The target is a two-component hybrid sensor and regulator from Sandaracinus amylolyticus, possibly just one domain of it. The site spans a β-strand, its flanking loops and neighbouring helices. The binder is a 126-residue nanobody.

Target sequence: MDVVIVDDHDDTREVAAEVLRLQGFAVRDFARAEDALDAMESEPPRAAIIDLTLGAMSGEDLARKLRSTGTADHVALVAMTGHTSARENEERLWDCVLIKPVDPFDLARTLRDIVAQK

Starting nanobody: QVQLQESGGGLVQAGGSLRLSCAASGNTSGIREMGWYRQAPGKERELVASIFSSGSTEYADSVKGRFTISRDNAKNTVYLQMNSLKPEDTAVYYCAAVADIGGGESGLQVAYMRYWGQGTQVTVSS

Folding the sequences together gives this model.
Amino acid sequence: MDVVIVDDHDDTREVAAEVLRLQGFAVRDFARAEDALDAMESEPPRAAIIDLTLGAMSGEDLARKLRSTGTADHVALVAMTGHTSARENEERLWDCVLIKPVDPFDLARTLRDIVAQK
Amino acid sequence: QVQLQESGGGLVQAGGSLRLSCAASGNTSGIREMGWYRQAPGKERELVASIFSSGSTEYADSVKGRFTISRDNAKNTVYLQMNSLKPEDTAVYYCAAVADIGGGESGLQVAYMRYWGQGTQVTVSS
Repeated sequence: MDVVIVDDHDDTREVAAEVLRLQGFAVRDFARAEDALDAMESEPPRAAIIDLTLGAMSGEDLARKLRSTGTADHVALVAMTGHTSARENEERLWDCVLIKPVDPFDLARTLRDIVAQK
Repeated sequence: QVQLQESGGGLVQAGGSLRLSCAASGNTSGIREMGWYRQAPGKERELVASIFSSGSTEYADSVKGRFTISRDNAKNTVYLQMNSLKPEDTAVYYCAAVADIGGGESGLQVAYMRYWGQGTQVTVSS
């Protein structure tokens, strides 16, 4: 399964990518939302895991751009956040919102479940 | 996990009516919203109507006054009554549910999970 990870924290991103690869995922990982956007528009993944705090471009801005082009219709959009959100009814950008910390082994199982439903 | 089963789609003439049903099963206690999306060929999937656990409803402008969403909480089922159907309502209609599902084995917390049905075809002929 082809997945994208977007997280500007290098150690966390690299560990998650390595664990997912060991679990049989084809992983493309990016520190910057702009680079991830270009890659996903060129070759959409099955799922994208996006940290909501990505410097200047927010994870929400990335998700909005993906939804607006229609290429994300077949992509499961998964957000990672450090706090509970009161956003459950506002934008409908995400297929799943996970609360950090996210154990990469639990993430692998969850991604299979999310993609099976999309 | 939540599973969604749509029914009630079909072929209808313009001006006609259809009623869609979506039954939710599985771990339904955390469901906070259920609703309907539609996708016409070559177009993006769009929200049609939603109903929240509070009872509040939301409709796309294109269906206001013609479509009504309702819920039977005892059966975990939502309905979409579609009246005065037009050819532009032709699409695959998808049921969706939103739930918050608490921690997994290692404490993974899911604040939001959207589930989809497989879709039901609605075709409106002129």

Numbering is sequential along each chain and follows no antibody scheme. At the start, the binder's CDR3 pairs backbone to backbone with target D95, V97 and I99, while binder E33 and E58 form salt bridges with target R92. All structures and binding effects here come from computation, not measurement. Each trial mutates the template, meaning the best design so far, and is compared with it.

## Trial 1: R32K+F52Y+E58M

With R32K+F52Y+E58M, the binder is predicted to hold the target less firmly. In the template, R32 of CDR1 has no stable partner, while in CDR2, F52 grazes target R92 and E58 forms a salt bridge with it. Methionine cannot replace that charge, which may explain the decline, but the mutant cannot be placed reliably and no mutation is isolated.

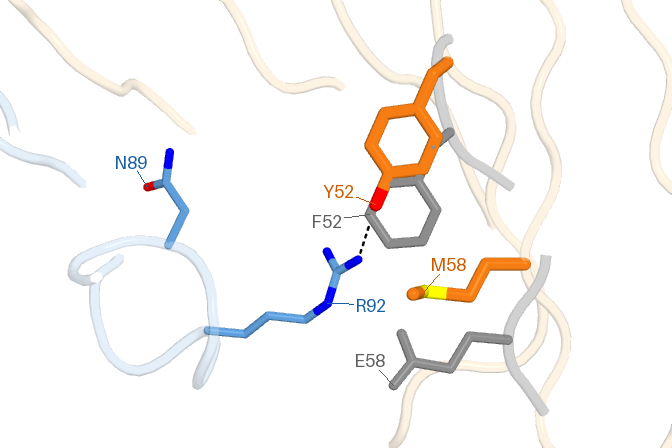
F52Y+E58M near target N89 and R92, with old side chains in gray, new ones in orange and target residues in blue. Here and below, any dashes link polar atoms that lie close in one sampled model; a bond that most other predictions lack is treated as absent in the text.

## Trial 2: R32I

If the binder undergoes R32I, its complex is expected to form about as readily. Neither arginine nor isoleucine makes lasting contact, so the charge here seems to matter little. The template is unchanged.

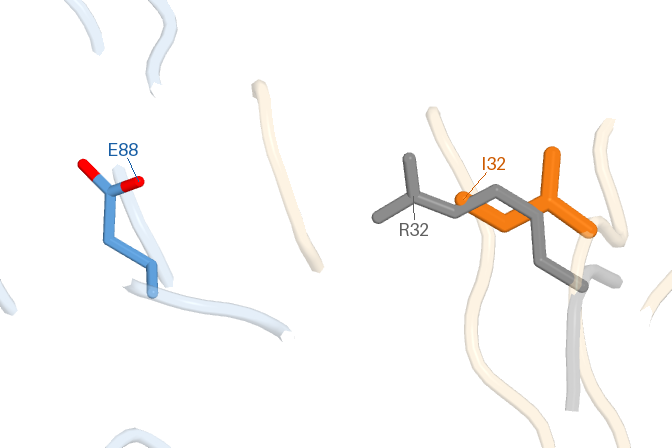
R32I, shown with target E88.

## Trial 3: Q109W

Given Q109W, the model expects diminished binding. Q109 in CDR3 rests against target I99, and their backbones share a hydrogen bond. Tryptophan may be too bulky for this strand pairing, though there is no dependable mutant structure to confirm it.

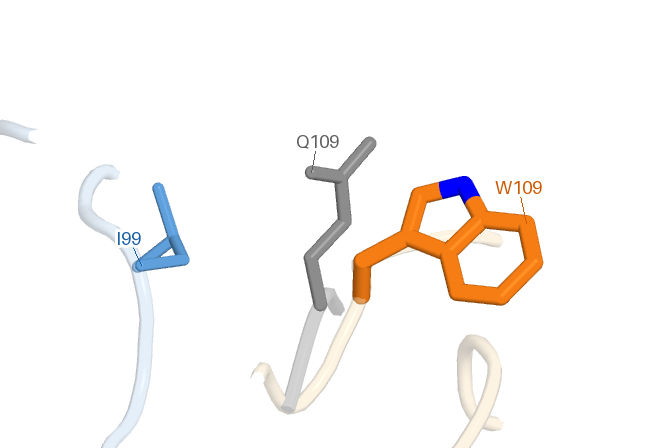
Q109W beside target I99.

## Trial 4: L108T

Consider L108T, which is predicted to improve binding. This CDR3 leucine lies against target L98, V102, D106 and T110. Threonine keeps the first three contacts and adds hydrogen bonds to target D106 and the D103 backbone. Its methyl and hydroxyl groups appear to suit a spot where hydrophobic and acidic surfaces meet. L108T enters the template.

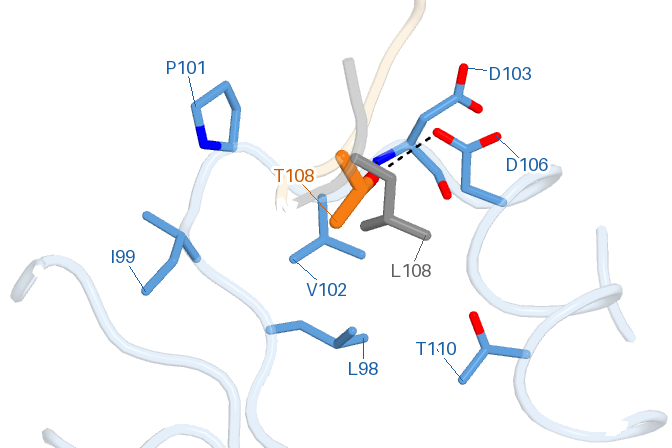
L108T among target L98, V102, D103, D106 and T110.

## Trial 5: T108R+Y112F+Y115W

Following T108R+Y112F+Y115W, all in CDR3, predicted binding is reduced. Arginine keeps none of threonine's contacts. Binder F112 stays paired with target V97 but loses tyrosine's hydrogen bond and packing with N89, while binder W115 touches target D113 as well as Q117. Losing threonine's network is a plausible cause, although the three effects cannot be separated.

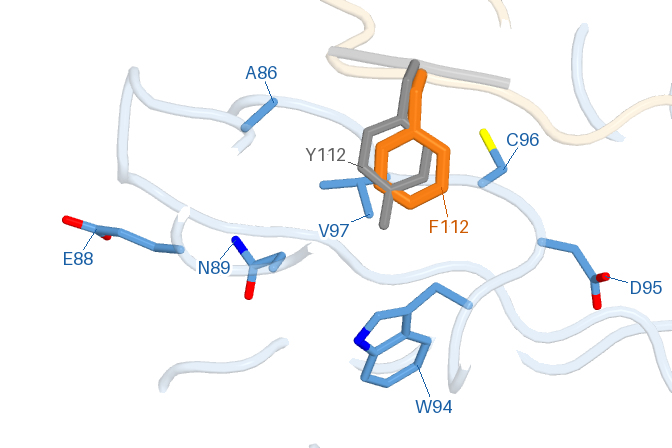
Y112F near target N89 and V97.

## Trial 6: V110F

With V110F, the modelled binder holds the target less firmly. Valine at this CDR3 position touches only target L98, whereas phenylalanine also reaches C96 and T110. Elsewhere, binder R114 loses a salt bridge to target D95. The extra contact brings no benefit, perhaps because the larger ring disturbs the paired strands.

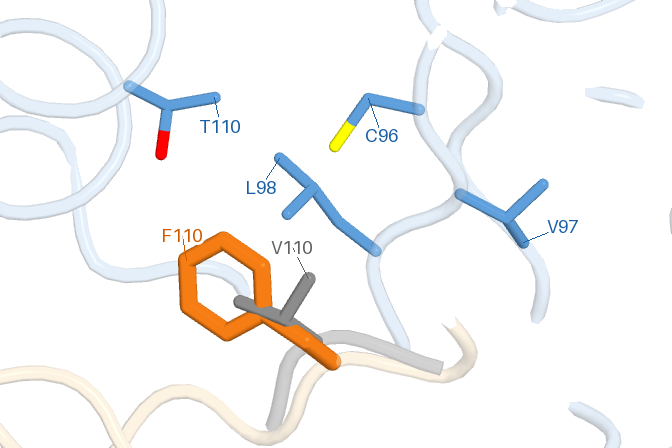
V110F against target C96, V97, L98 and T110.

## Trial 7: Y112F

If the binder takes Y112F alone, the complex is predicted to form about as readily. The hydrogen bond to target N89 disappears, but the ring lies against E88, N89, W94 and V97, and backbone pairing with V97 persists. The hydroxyl seems dispensable. So does binder R114's salt bridge to target D95, lost here too, which makes it a weak explanation for the previous two results. The template keeps Y112.

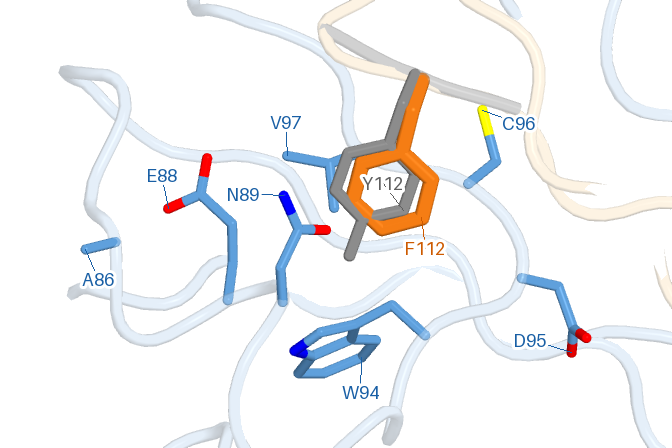
Y112F among target E88, N89, W94 and V97.

## Trial 8: S106N

Given S106N, the model expects improved binding. Serine at this CDR3 position has no regular partner. Asparagine settles against target D103 and D106, and the backbones of binder E105, N106 and G107 all gain hydrogen bonds to target D106. This suggests that the loop now wraps the aspartate more effectively. S106N is carried forward.

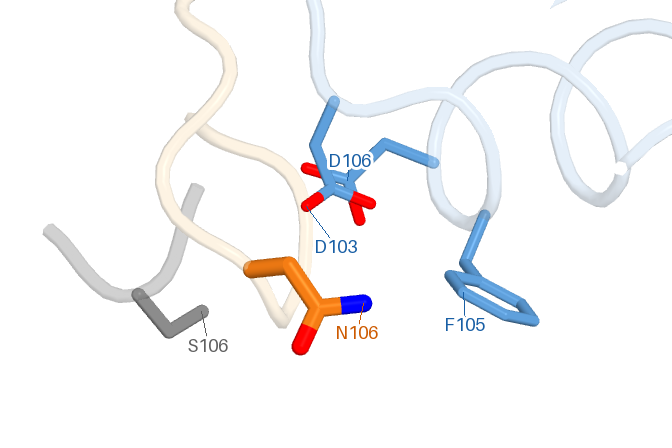
S106N beside target D103, F105 and D106.

## Trial 9: R114Q

Consider R114Q, which greatly worsens predicted binding. R114 in CDR3 lies against target D95 and hydrogen-bonds to the W94 backbone, despite sitting near the positive charge of target R92. Glutamine retains only the backbone pairing with D95, and the binder docks differently. Arginine's reach or charge may help set the binding orientation.

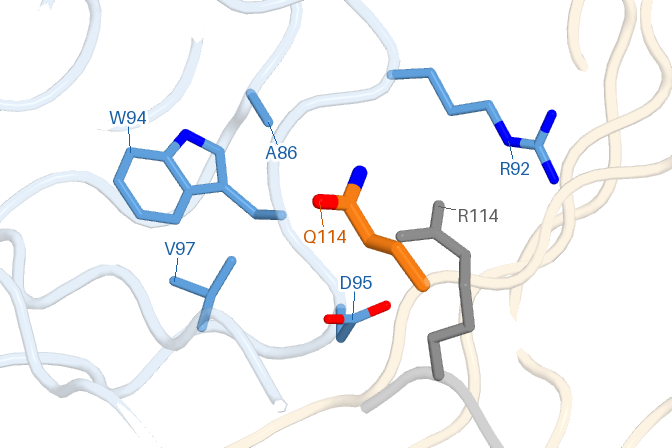
R114Q near target R92, W94 and D95.

## Trial 10: T108N

Following T108N, computed binding is sharply reduced. Asparagine still hydrogen-bonds to target D103 and D106 but no longer touches L98, and binder residues 105 to 108 all lose their backbone bonds to target D106. Polarity alone seems insufficient: threonine's compact, branched shape probably helps position the loop.

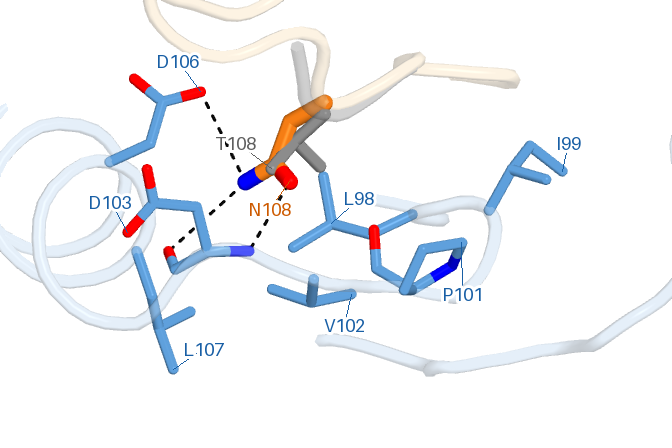
T108N among target L98, V102, D103 and D106.

## Trial 11: G104Y+E105Y+T108L

With G104Y+E105Y+T108L in CDR3, the binder is expected to hold the target about as firmly. Binder G104 brushes target D106, whereas Y104 finds no consistent partner. E105Y trades a salt bridge with target R109 for packing on T110 and a hydrogen bond to D113. Binder L108 covers more surface but lacks threonine's hydrogen bonds, and the neighbouring backbone bonds to target D106 also go. Gains and losses may cancel, and the template stands.

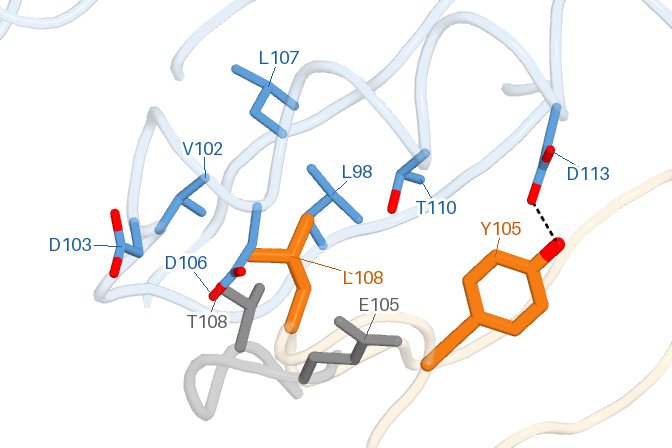
E105Y+T108L with target L98, V102, D106, T110 and D113.

## Trial 12: G104W+Q109I+Y112F

If the binder undergoes G104W+Q109I+Y112F, its complex is predicted to form far more readily. Where glycine offers almost nothing, tryptophan lies across target D106, R109, T110 and D113 and hydrogen-bonds to T110. Binder I109 preserves glutamine's contacts with target I99. Binder F112 loses a hydrogen bond to the target W94 backbone but adds packing on C96. The broad indole contact with the helix is the likeliest contributor, though no trial isolates it. All three mutations join the template.

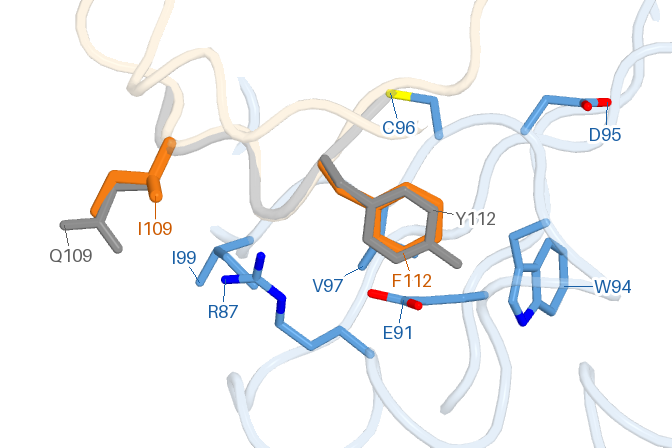
Q109I+Y112F along target W94, C96, V97 and I99.

## Trial 13: R32W

Given R32W, the model expects essentially unaltered binding. Like arginine and isoleucine, tryptophan makes no persistent contact here. Binder E105 loses its salt bridge to target R109 but also its unfavorable closeness to D106. The template keeps R32.

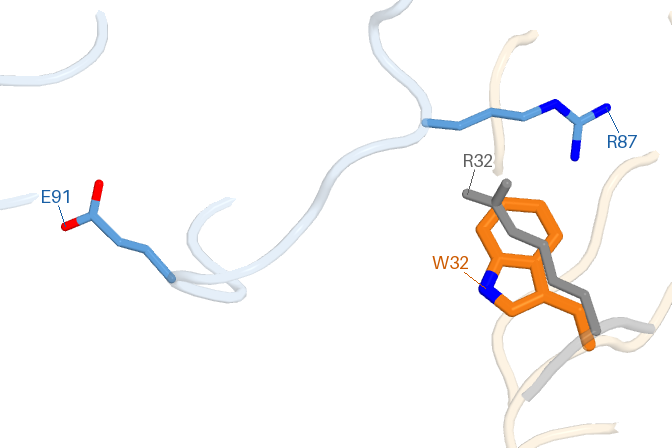
R32W, shown with target R87 and E91.

## Trial 14: F112L

Consider F112L, which worsens modelled binding. Leucine maintains the backbone pairing and contacts with target C96 and V97, but no longer reaches W94. An aromatic ring probably fills this patch better.

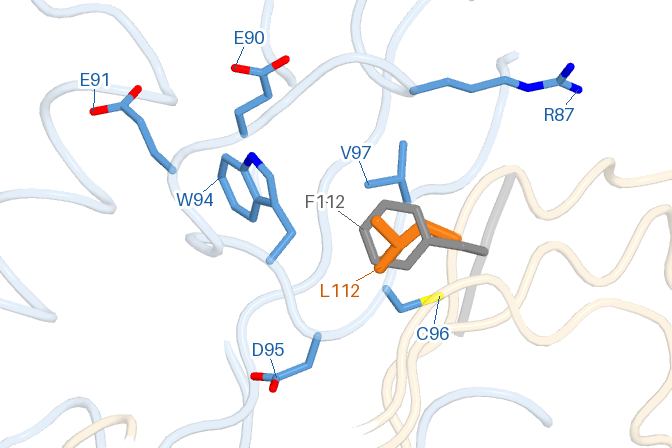
F112L near target W94, C96 and V97.

## Trial 15: R32K+E33Q+F112Y

Following R32K+E33Q+F112Y, predicted binding is greatly reduced. Binder position 32 remains unengaged, E33Q in CDR1 removes a salt bridge to target R92, and binder Y112 loses contact with target C96. Two binder backbone bonds to target D106 also vanish. Since position 32 and the aromatic swap are tolerant in earlier trials, suspicion falls on E33Q, although it is never tested alone.

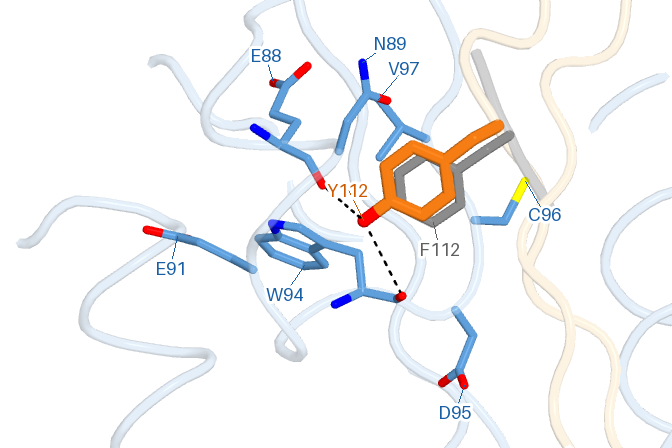
F112Y beside target W94, C96 and V97.

## The resulting design

The best design comes from trial 12 and carries G104W+S106N+L108T+Q109I+Y112F. It is predicted to bind far better than the start, with a confidently modelled interface.

Final sequence: QVQLQESGGGLVQAGGSLRLSCAASGNTSGIREMGWYRQAPGKERELVASIFSSGSTEYADSVKGRFTISRDNAKNTVYLQMNSLKPEDTAVYYCAAVADIGGWENGTIVAFMRYWGQGTQVTVSS

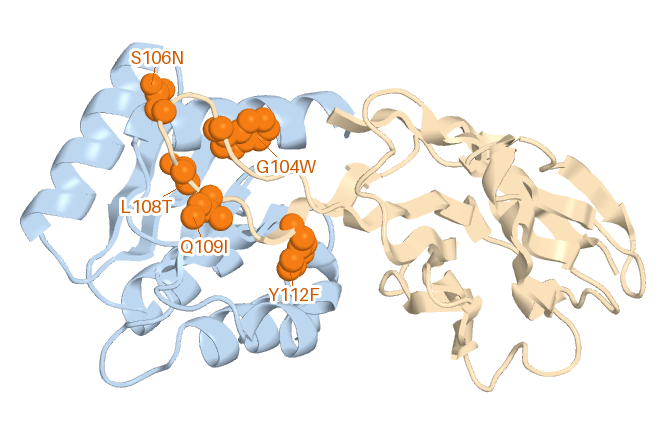
The final complex, with the target in pale blue, the binder in pale orange and the mutated side chains as orange spheres.

The predictions favor a CDR3 that pairs with the target from D95 to I99. Along that stretch, the binder does best with valine at 110, an aromatic ring at 112 and arginine at 114, and it accepts glutamine or isoleucine at 109. Binder T108 and N106 support a hydrogen-bond network around target D106, while W104, favored as part of a combination, covers the adjoining helix. Binder E33 and E58 seem worth keeping acidic opposite target R92, though that evidence also comes from combined mutations.

The predictions argue against tryptophan at binder position 109, phenylalanine at 110, leucine at 112, glutamine at 114, and asparagine or probably arginine at 108. Mutating position 32 offers no predicted gain.